# Varying a minibinder against a Streptosporangiales PIN domain protein

The target was a PIN domain-containing protein from Streptosporangiales, possibly a single domain of the full protein. The site lay mostly on helices and their adjoining loops, where nonpolar side chains sat among arginines.

Target sequence: MITGHVFDSTALLDLATGKTIYVRARLRASIAQHATIVIPATALARAWQLVPDHGRAVLERLPGMQVVHVDDLDDVIAQQTGLLVTTIPNLGMDAAQAAWSARWRRWPLITAEPDVYKSVPGVRVEQIP

Starting minibinder, 85 residues: SEQEEEDDKKIKEIVKEVIEVLEEAYESGDPDYEKLDKVIKKAIKKIEKLKAKNPAMKELLLLDLAFWRSYPLSTLIEQLKEWLE

Here is the predicted structure of the unmutated complex.
Amino acid sequence: MITGHVFDSTALLDLATGKTIYVRARLRASIAQHATIVIPATALARAWQLVPDHGRAVLERLPGMQVVHVDDLDDVIAQQTGLLVTTIPNLGMDAAQAAWSARWRRWPLITAEPDVYKSVPGVRVEQIP
Amino acid sequence: SEQEEEDDKKIKEIVKEVIEVLEEAYESGDPDYEKLDKVIKKAIKKIEKLKAKNPAMKELLLLDLAFWRSYPLSTLIEQLKEWLE
């Protein structure tokens, strides 16, 4: 049984703006199942960069939820994400951390842009419809 | 606890009141979004002070209320009704 999911910046933006109901449904299921939602810090930063004003309240509340864990960017993770970016053209730092967060946990990565991760070995993506 | 039970009941009453206001606005065909914003912000402040039996579900409720403008009113009404189940 999968015990968690990783949200990348596109999942955060989908949740914050209500573009689909998919990410919210995943969050509700995680609450019911006591499963963890992991948010990489760089994905959160990217989401803050791009979120329209009406979605900011969601991003403010999300890290404080019990089911949410924010992955910090410590020196070990910074090295791993930096090295991954050098090997895959156009992979952003936020996507690299999200891929790393999902890969080492063996948890699905929730994303609207699955093609971003197609060259990243060992990442299982779950596409937002 | 008895306080959590009482507060949980208060949260449900607040949610029911918000649903009624949203339903009136939706059925009017010309919602007053400034009035809705004031009602929802007041509801958020009241709910934040209350203890819930299920804090994670309270967090989800507050999340839905915080971005109420992002969804059609009918979707928000549906989500709040599901929360009451």

All structures and statements about binding below came from computation, and none was measured in an experiment. Each mutant was built on and compared with the template, meaning the best design up to that point.

## 1. p.Leu60Lys

The mutation p.Leu60Lys, in binder helix 3, made predicted binding weaker. Neither the start nor the mutant could be placed reliably on the target, so no contact could explain the cost of exchanging a nonpolar side chain for a charged one. The start remained the template.

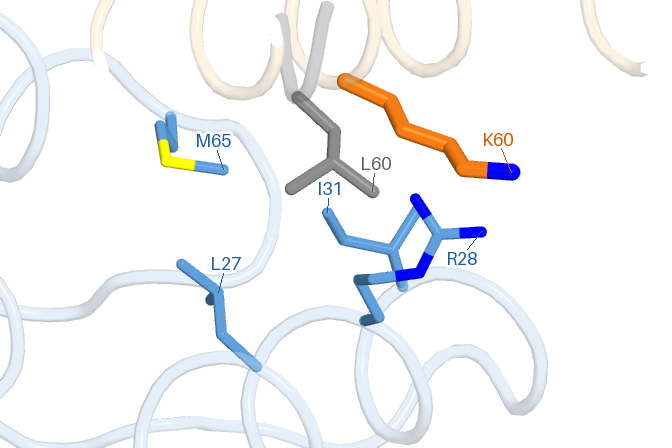
Binder p.Leu60Lys is shown with the old side chain gray, the new one orange, and target Leu27, Arg28, Ile31 and Met65 blue. Here and below, any dashes link polar atoms that lie close in one sampled model; the discussion ignores those that don't recur across predictions.

## 2. p.Ala56Asp and p.Phe67Gly

With p.Ala56Asp and p.Phe67Gly, both in helix 3, predicted binding was far stronger, and this mutant became the template. The binder now had a well-defined position. Its Asp56 lay against target Ile31, Met65, Gln66 and Val67, hydrogen-bonding to the backbone of Gln66 and Val67, while its Gly67 only grazed target His54 and Val58. The new polar contacts, the removal of a bulky ring, or both could have been responsible.

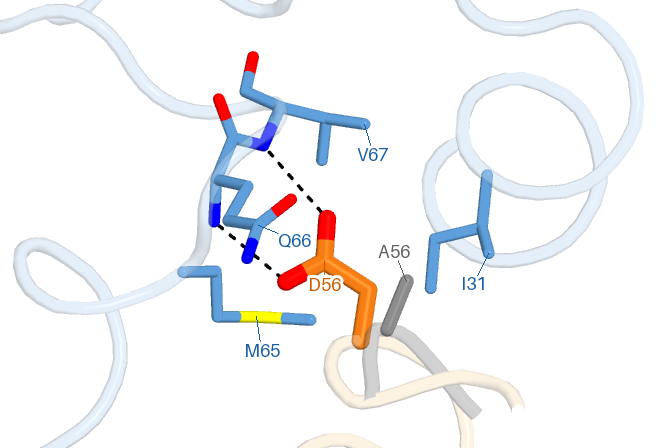
Binder p.Ala56Asp is shown with target Ile31, Met65, Gln66 and Val67.

## 3. p.Glu59Gln and p.Leu63Phe

The helix 3 pair p.Glu59Gln and p.Leu63Phe came out far behind in the prediction. Neutral Gln59 still touched target Met65 but lost the salt bridge to target Arg61. Binder Leu63 had rested on target Val58, and phenylalanine also reached Leu27, Arg61, Leu62 and Met65. Binder Ser70, however, lost its hydrogen bond to the target's Ala16 backbone, so the larger ring may have displaced the helix.

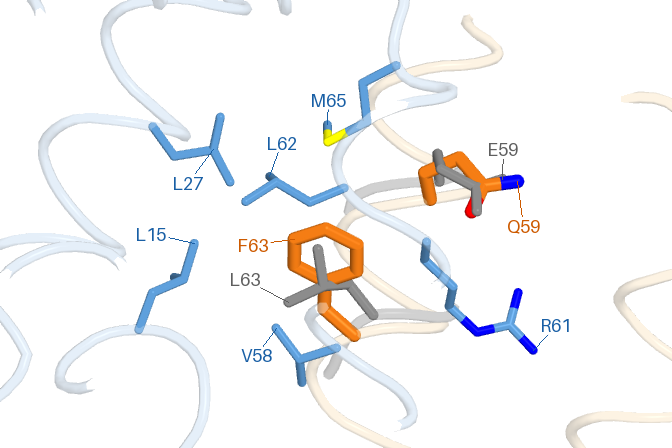
Binder p.Glu59Gln and p.Leu63Phe appear with target Leu27, Val58, Arg61, Leu62 and Met65.

## 4. p.Glu59Asp and p.Ser70Glu

Together, p.Glu59Asp and p.Ser70Glu in helix 3 were predicted to be tolerated, without a gain, and were not kept. The shorter Asp59 lost the salt bridge to target Arg61. Binder Glu70 gave up the hydrogen bond to target Ala16 but reached Pro52 and His54. Elsewhere, binder Asp56 lost its hydrogen bonds, while binder Tyr71 gained one to the target's Leu15 backbone. Gains and losses may have cancelled.

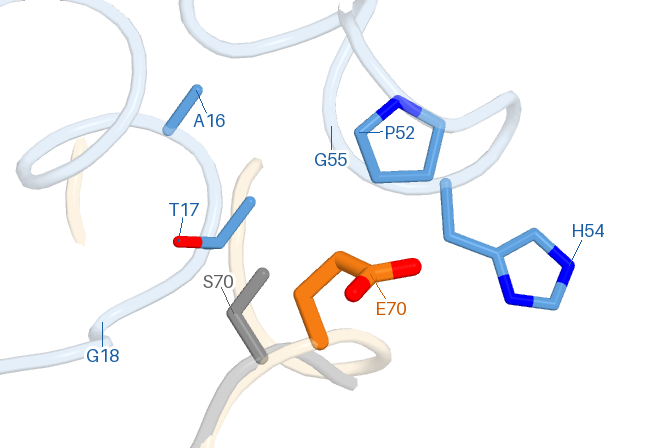
Binder p.Ser70Glu is drawn beside target Ala16, Thr17, Pro52 and His54.

## 5. p.Gln79Phe

In helix 4, p.Gln79Phe was expected to enhance affinity and was carried forward. Glutamine had touched only target Arg24, whereas phenylalanine also covered Ile21. The ring probably offered a better nonpolar partner for the isoleucine and the hydrocarbon stem of the arginine. Binder Ala66 also came into contact with target Ala57.

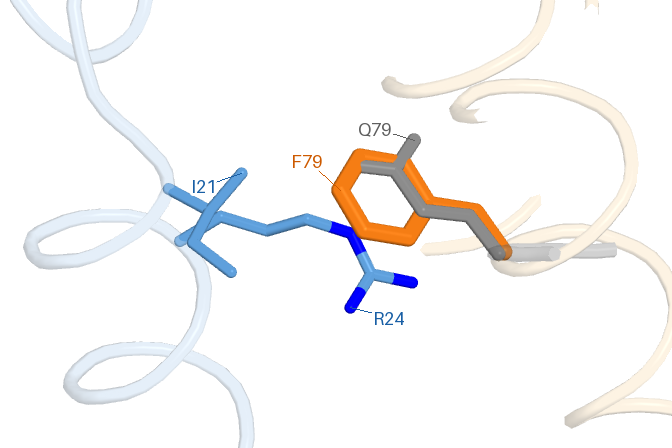
Binder p.Gln79Phe is shown with target Ile21 and Arg24.

## 6. p.Met57Leu and p.Leu63Phe

Combining p.Met57Leu and p.Leu63Phe in helix 3 was predicted to be severely damaging. Leu57 met target Ile31, as methionine had. Phe63 gained target Met65 but lost Arg61, and binder Asp56, Leu60 and Ala66 parted from target Val67, Leu27 and Ala57, respectively. Both mutants carrying Phe63 had now fared badly, suggesting that the ring was too bulky, although it was never tested alone.

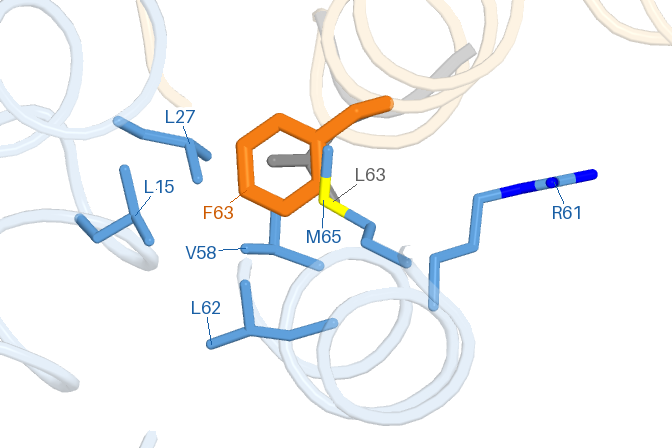
Binder p.Leu63Phe appears among target Leu15, Val58, Arg61, Leu62 and Met65.

## 7. p.Glu48Asp

The helix 2 mutation p.Glu48Asp left predicted binding about the same, and the template stood. Both acids formed a salt bridge with target Arg61, whose long, flexible side chain could presumably accommodate the shorter partner.

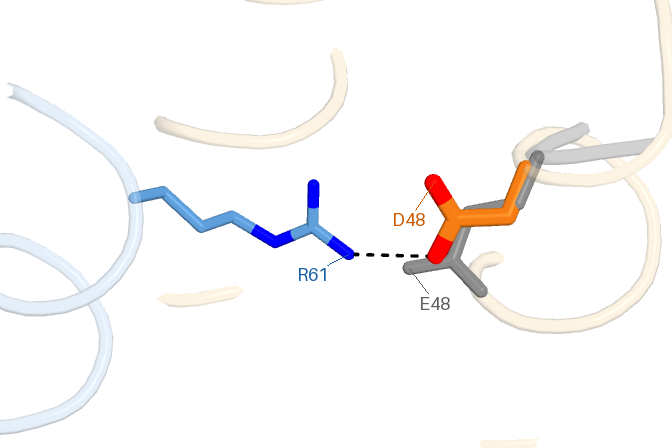
Binder p.Glu48Asp is drawn with target Arg61.

## 8. p.Ser1Asn and p.Glu85Gln

At the binder's two ends, p.Ser1Asn and p.Glu85Gln were expected neither to help nor to hurt, and were not retained. Neither loop position had a lasting contact with the target before or after, which probably explained the indifference.

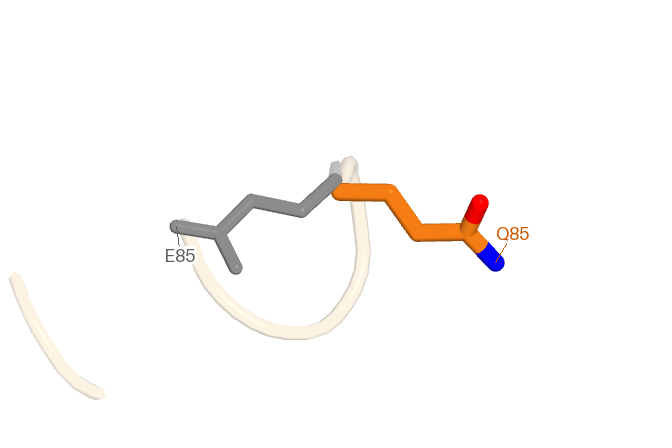
Binder p.Glu85Gln is shown with no target residue near enough to draw.

## 9. p.Leu63Val and p.Asp64Tyr

Predicted binding was much weaker with p.Leu63Val and p.Asp64Tyr in helix 3. The shorter valine kept target Val58 and Arg61 but no longer reached Leu15 or Leu62. Tyr64 touched and hydrogen-bonded to target Arg24 but, being uncharged, could not preserve the salt bridge. Binder Leu60 also lost contact with that arginine. Packing and charge pairing had suffered together, so their costs could not be separated.

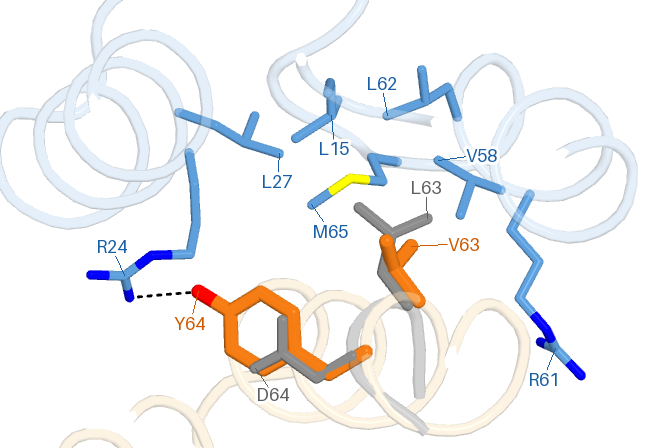
Binder p.Leu63Val and p.Asp64Tyr appear with target Leu15, Arg24, Val58, Arg61 and Leu62.

## 10. p.Leu22Val and p.Phe79Leu

The mutant with p.Leu22Val in helix 1 and p.Phe79Leu in helix 4 came out level in the prediction and did not replace the template. Binder position 22 had no persistent target contact in either form. Leu79 kept target Arg24 but lost Ile21, and binder Ala66 left target Ala57. Nonpolar character at position 79 may therefore have mattered more than reaching the isoleucine.

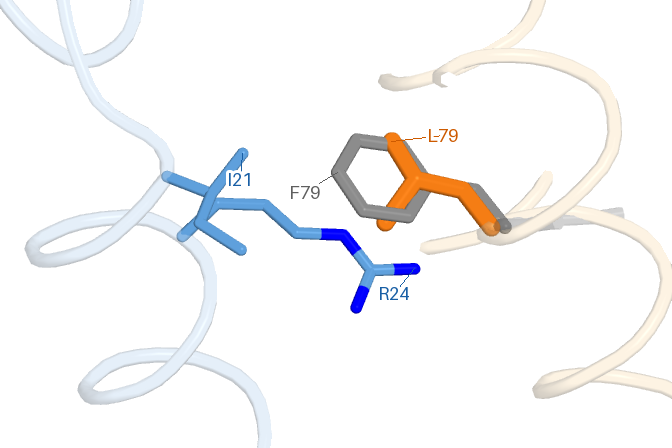
Binder p.Phe79Leu is shown beside target Ile21 and Arg24.

## 11. p.Asp56Asn and p.Trp83His

The pairing of p.Asp56Asn in helix 3 with p.Trp83His in helix 4 came out ahead in the prediction and became the template. Asn56 kept only target Ile31, giving up aspartate's packing and backbone hydrogen bonds at the nearby target loop, but binder Glu59 now bonded to the target's Gln66 backbone. His83 brushed target Arg24, whereas tryptophan had made no stable contact, and binder Leu62 left target Arg61. These contacts did not clearly explain the gain, and neither mutation could be credited alone.

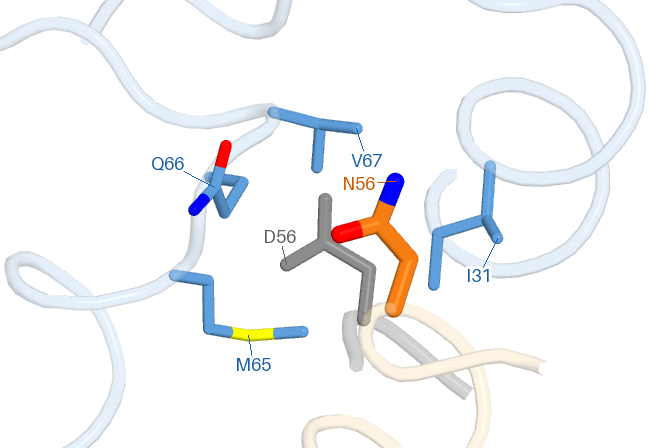
Binder p.Asp56Asn is drawn with target Ile31, Met65, Gln66 and Val67.

## 12. p.Asp64Val and p.Phe79Gln

Introducing p.Asp64Val in helix 3 and p.Phe79Gln in helix 4 was expected to reduce affinity sharply. Val64 touched target Arg24 without a salt bridge, while Gln79 lost target Ile21 and scarcely reached Arg24. Binder Glu82 lost its salt bridge to the same arginine, and binder Leu60 its packing there. A new hydrogen bond from binder Tyr71 to that arginine apparently could not make up for the loss of its acidic and nonpolar neighbors.

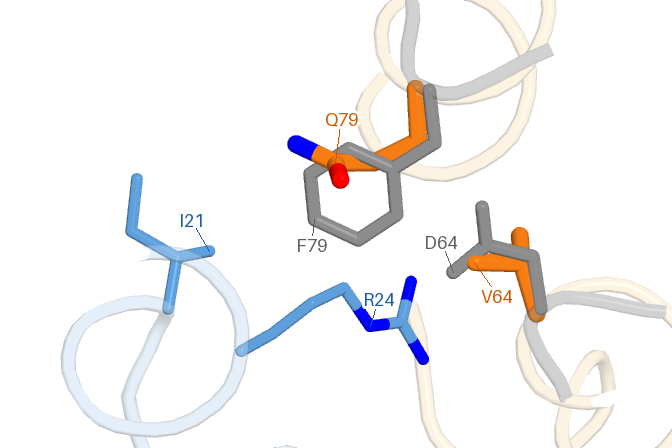
Binder p.Asp64Val and p.Phe79Gln appear with target Ile21 and Arg24.

## 13. p.Asp64Ala

On its own, p.Asp64Ala in helix 3 was expected to hurt binding. The salt bridge to target Arg24 gave way to a marginal contact. Other interactions shifted: binder Glu59 left the target's Gln66 backbone to pair with target Arg61, binder Asn56 took its place, and the backbone of binder Leu60 bonded to target Arg24. The decline despite these new bonds suggested that the acid at position 64 mattered in itself.

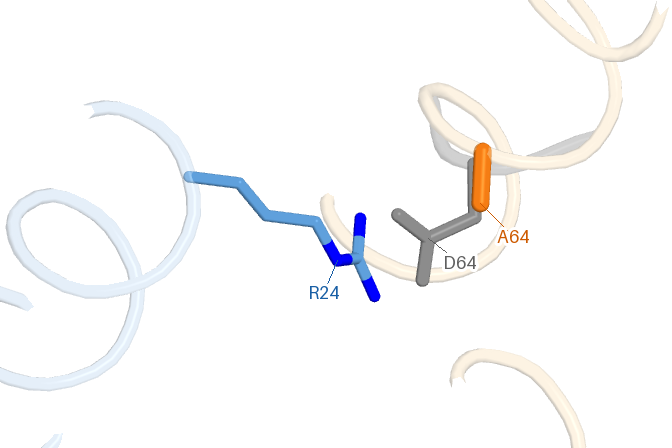
Binder p.Asp64Ala is shown with target Arg24.

## 14. p.Glu59Pro and p.Glu82Lys

The mutations p.Glu59Pro in helix 3 and p.Glu82Lys in helix 4 were together predicted to be highly damaging. Pro59 stayed against target Met65 but lost the hydrogen bond to the target's Gln66 backbone. Lacking an amide hydrogen, proline may also have disturbed the helix. Binder Glu82 had formed salt bridges with target Arg24 and Arg28, whereas the positively charged lysine merely skimmed Arg28. Either change could have dominated.

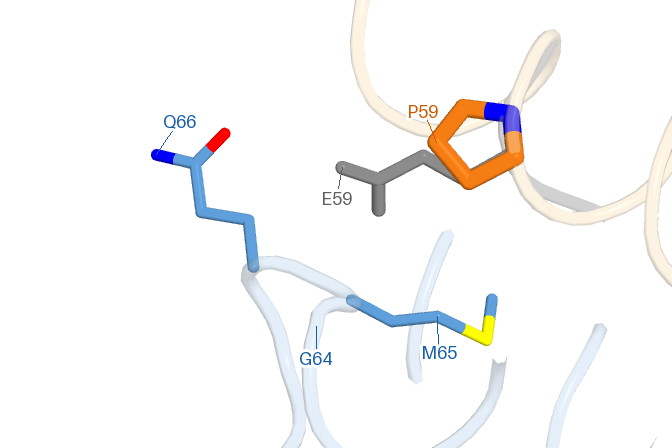
Binder p.Glu59Pro is drawn beside target Gly64, Met65 and Gln66.

## 15. p.Ser70Tyr

With p.Ser70Tyr, at the end of helix 3, predicted binding was weaker. Tyrosine kept target Thr17 and spread over Pro52, His54 and Gly55, but lost serine's hydrogen bond to the target's Ala16 backbone. Glutamate had lost that bond in mutant 4 without a net penalty, so a poor fit of the rigid ring may have contributed here.

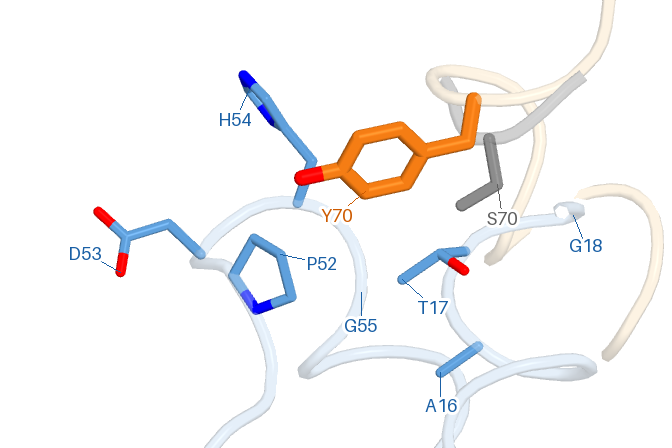
Binder p.Ser70Tyr appears with target Ala16, Thr17, Pro52, His54 and Gly55.

## 16. p.Glu13Lys and p.Glu78Ser

Predicted affinity was essentially unchanged by p.Glu13Lys in helix 1 and p.Glu78Ser in helix 4, and neither was adopted. The old and new residues all lacked sustained contact with the target. Making the binder less negative thus seemed to matter little away from the interface.

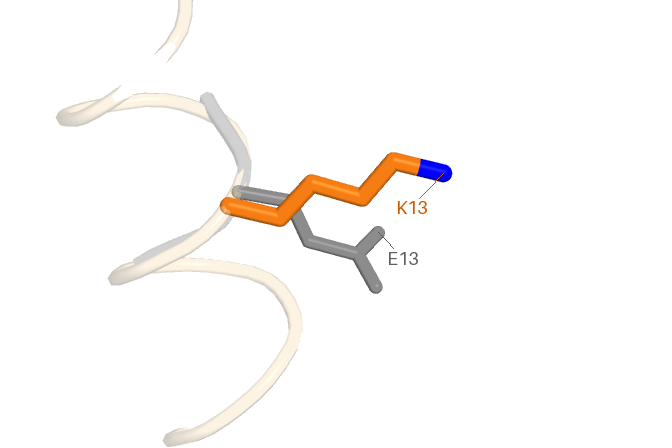
Binder p.Glu13Lys is shown with no target residue within drawing range.

## 17. p.Ala66Leu and p.Tyr71Leu

The mutant carrying p.Ala66Leu in helix 3 and p.Tyr71Leu in the following loop came out behind in the prediction. Leu66 reached target Arg61 as well as Ala57, but Leu71 hardly met target Gly18, on which tyrosine had rested. Binder Leu63 lost target Leu62, and polar contacts shifted at binder Glu59 and Ser70. Crowding at position 66 and the loss of a flat ring against glycine were both plausible causes.

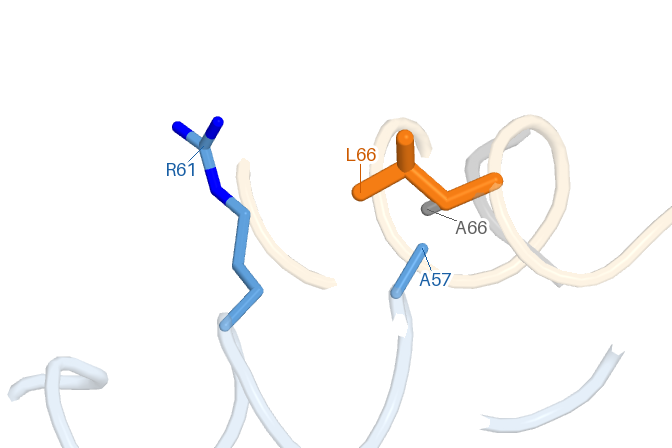
Binder p.Ala66Leu is drawn with target Ala57 and Arg61.

## 18. p.Asn56His and p.Gly67Phe

In helix 3, p.Asn56His and p.Gly67Phe were expected to reduce affinity greatly. His56 kept target Ile31 and added a hydrogen bond to Gln66. Phe67 contacted target Leu15, Arg24 and Val58, where glycine had only grazed Val58. Yet binder Leu60 lost target Arg24, and binder Leu63 lost target Arg61 and Leu62. The ring may have propped the helix away from the target, an idea consistent with mutant 2, although position 56 changed both times.

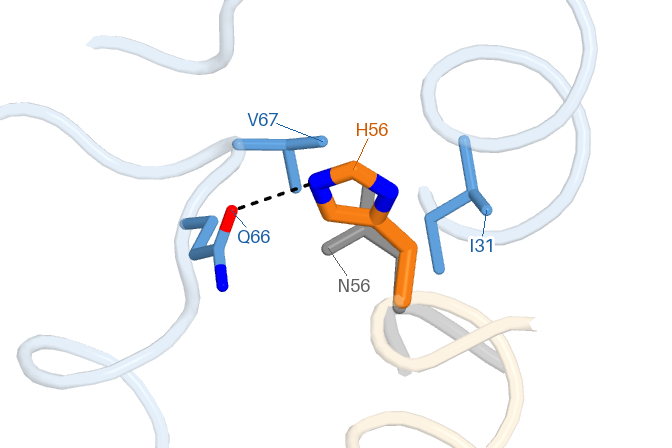
Binder p.Asn56His appears beside target Ile31, Gln66 and Val67.

## 19. p.Leu63Lys and p.Phe79Ile

Predicted binding was far weaker with p.Leu63Lys in helix 3 and p.Phe79Ile in helix 4. Lys63 kept target Val58 and reached Leu27, but lost Arg61 and Leu62 and brought a positive charge close to target Arg24. Ile79 kept that arginine and lost target Ile21. Since leucine at position 79 had been tolerated with the same loss, the lysine was the likelier cause, though it was not isolated.

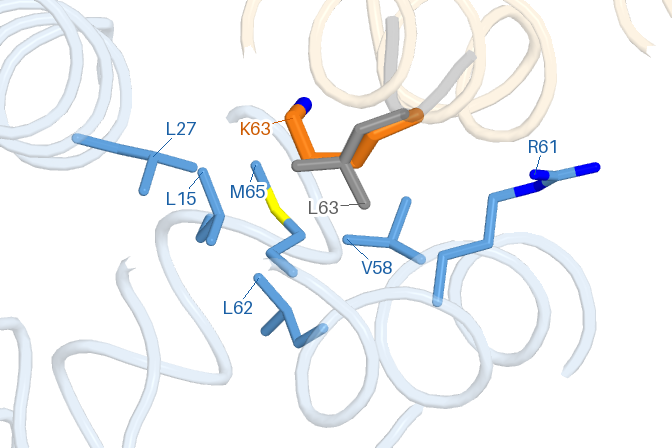
Binder p.Leu63Lys is shown among target Leu27, Val58, Arg61 and Leu62.

## The best design and what the predictions favored

Mutant 11 was the best overall and came out far ahead of the start in the prediction. It differed from the start by p.Ala56Asn, p.Phe67Gly, p.Gln79Phe and p.Trp83His, and its interface was modelled with confidence.

Final sequence: SEQEEEDDKKIKEIVKEVIEVLEEAYESGDPDYEKLDKVIKKAIKKIEKLKAKNPNMKELLLLDLAGWRSYPLSTLIEFLKEHLE

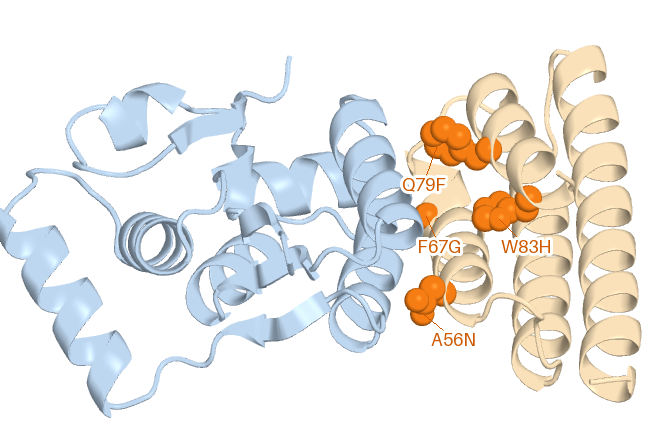
The whole final complex is shown with the target pale blue, the binder pale orange, and side chains that differ from the start as orange spheres.

The predictions favored a binder that laid helix 3 along the target's nonpolar surface. Binder Asn56 and Met57 met target Ile31, binder Leu60 lay among target Arg24, Leu27, Arg28 and Ile31, and binder Leu63 fitted against target Val58, Arg61 and Leu62. Leucine was preferred at binder position 63, with small residues at 66 and 67 and tyrosine at 71, although this evidence came from paired mutations. Binder Glu59 and Ser70 added hydrogen bonds to the target backbone. On helix 4, position 79 favored a nonpolar side chain, with phenylalanine ahead of glutamine and leucine apparently adequate.

The predictions also favored acids facing the target's arginines. The clearest case was binder Asp64 opposite target Arg24. Binder Glu82 paired with target Arg24 and Arg28, and either acid at binder position 48 served target Arg61.

The changes to avoid, judging from single mutations, were removing the acid at binder position 64 and placing tyrosine at 70. Paired mutations also argued against an aromatic, shorter or positive residue at 63, a large ring at 67, proline at 59 and lysine at 82. Larger side chains often touched more of the target while predicted binding fell, so the favored residues were those that matched the local charge and left room for their neighbors to pack.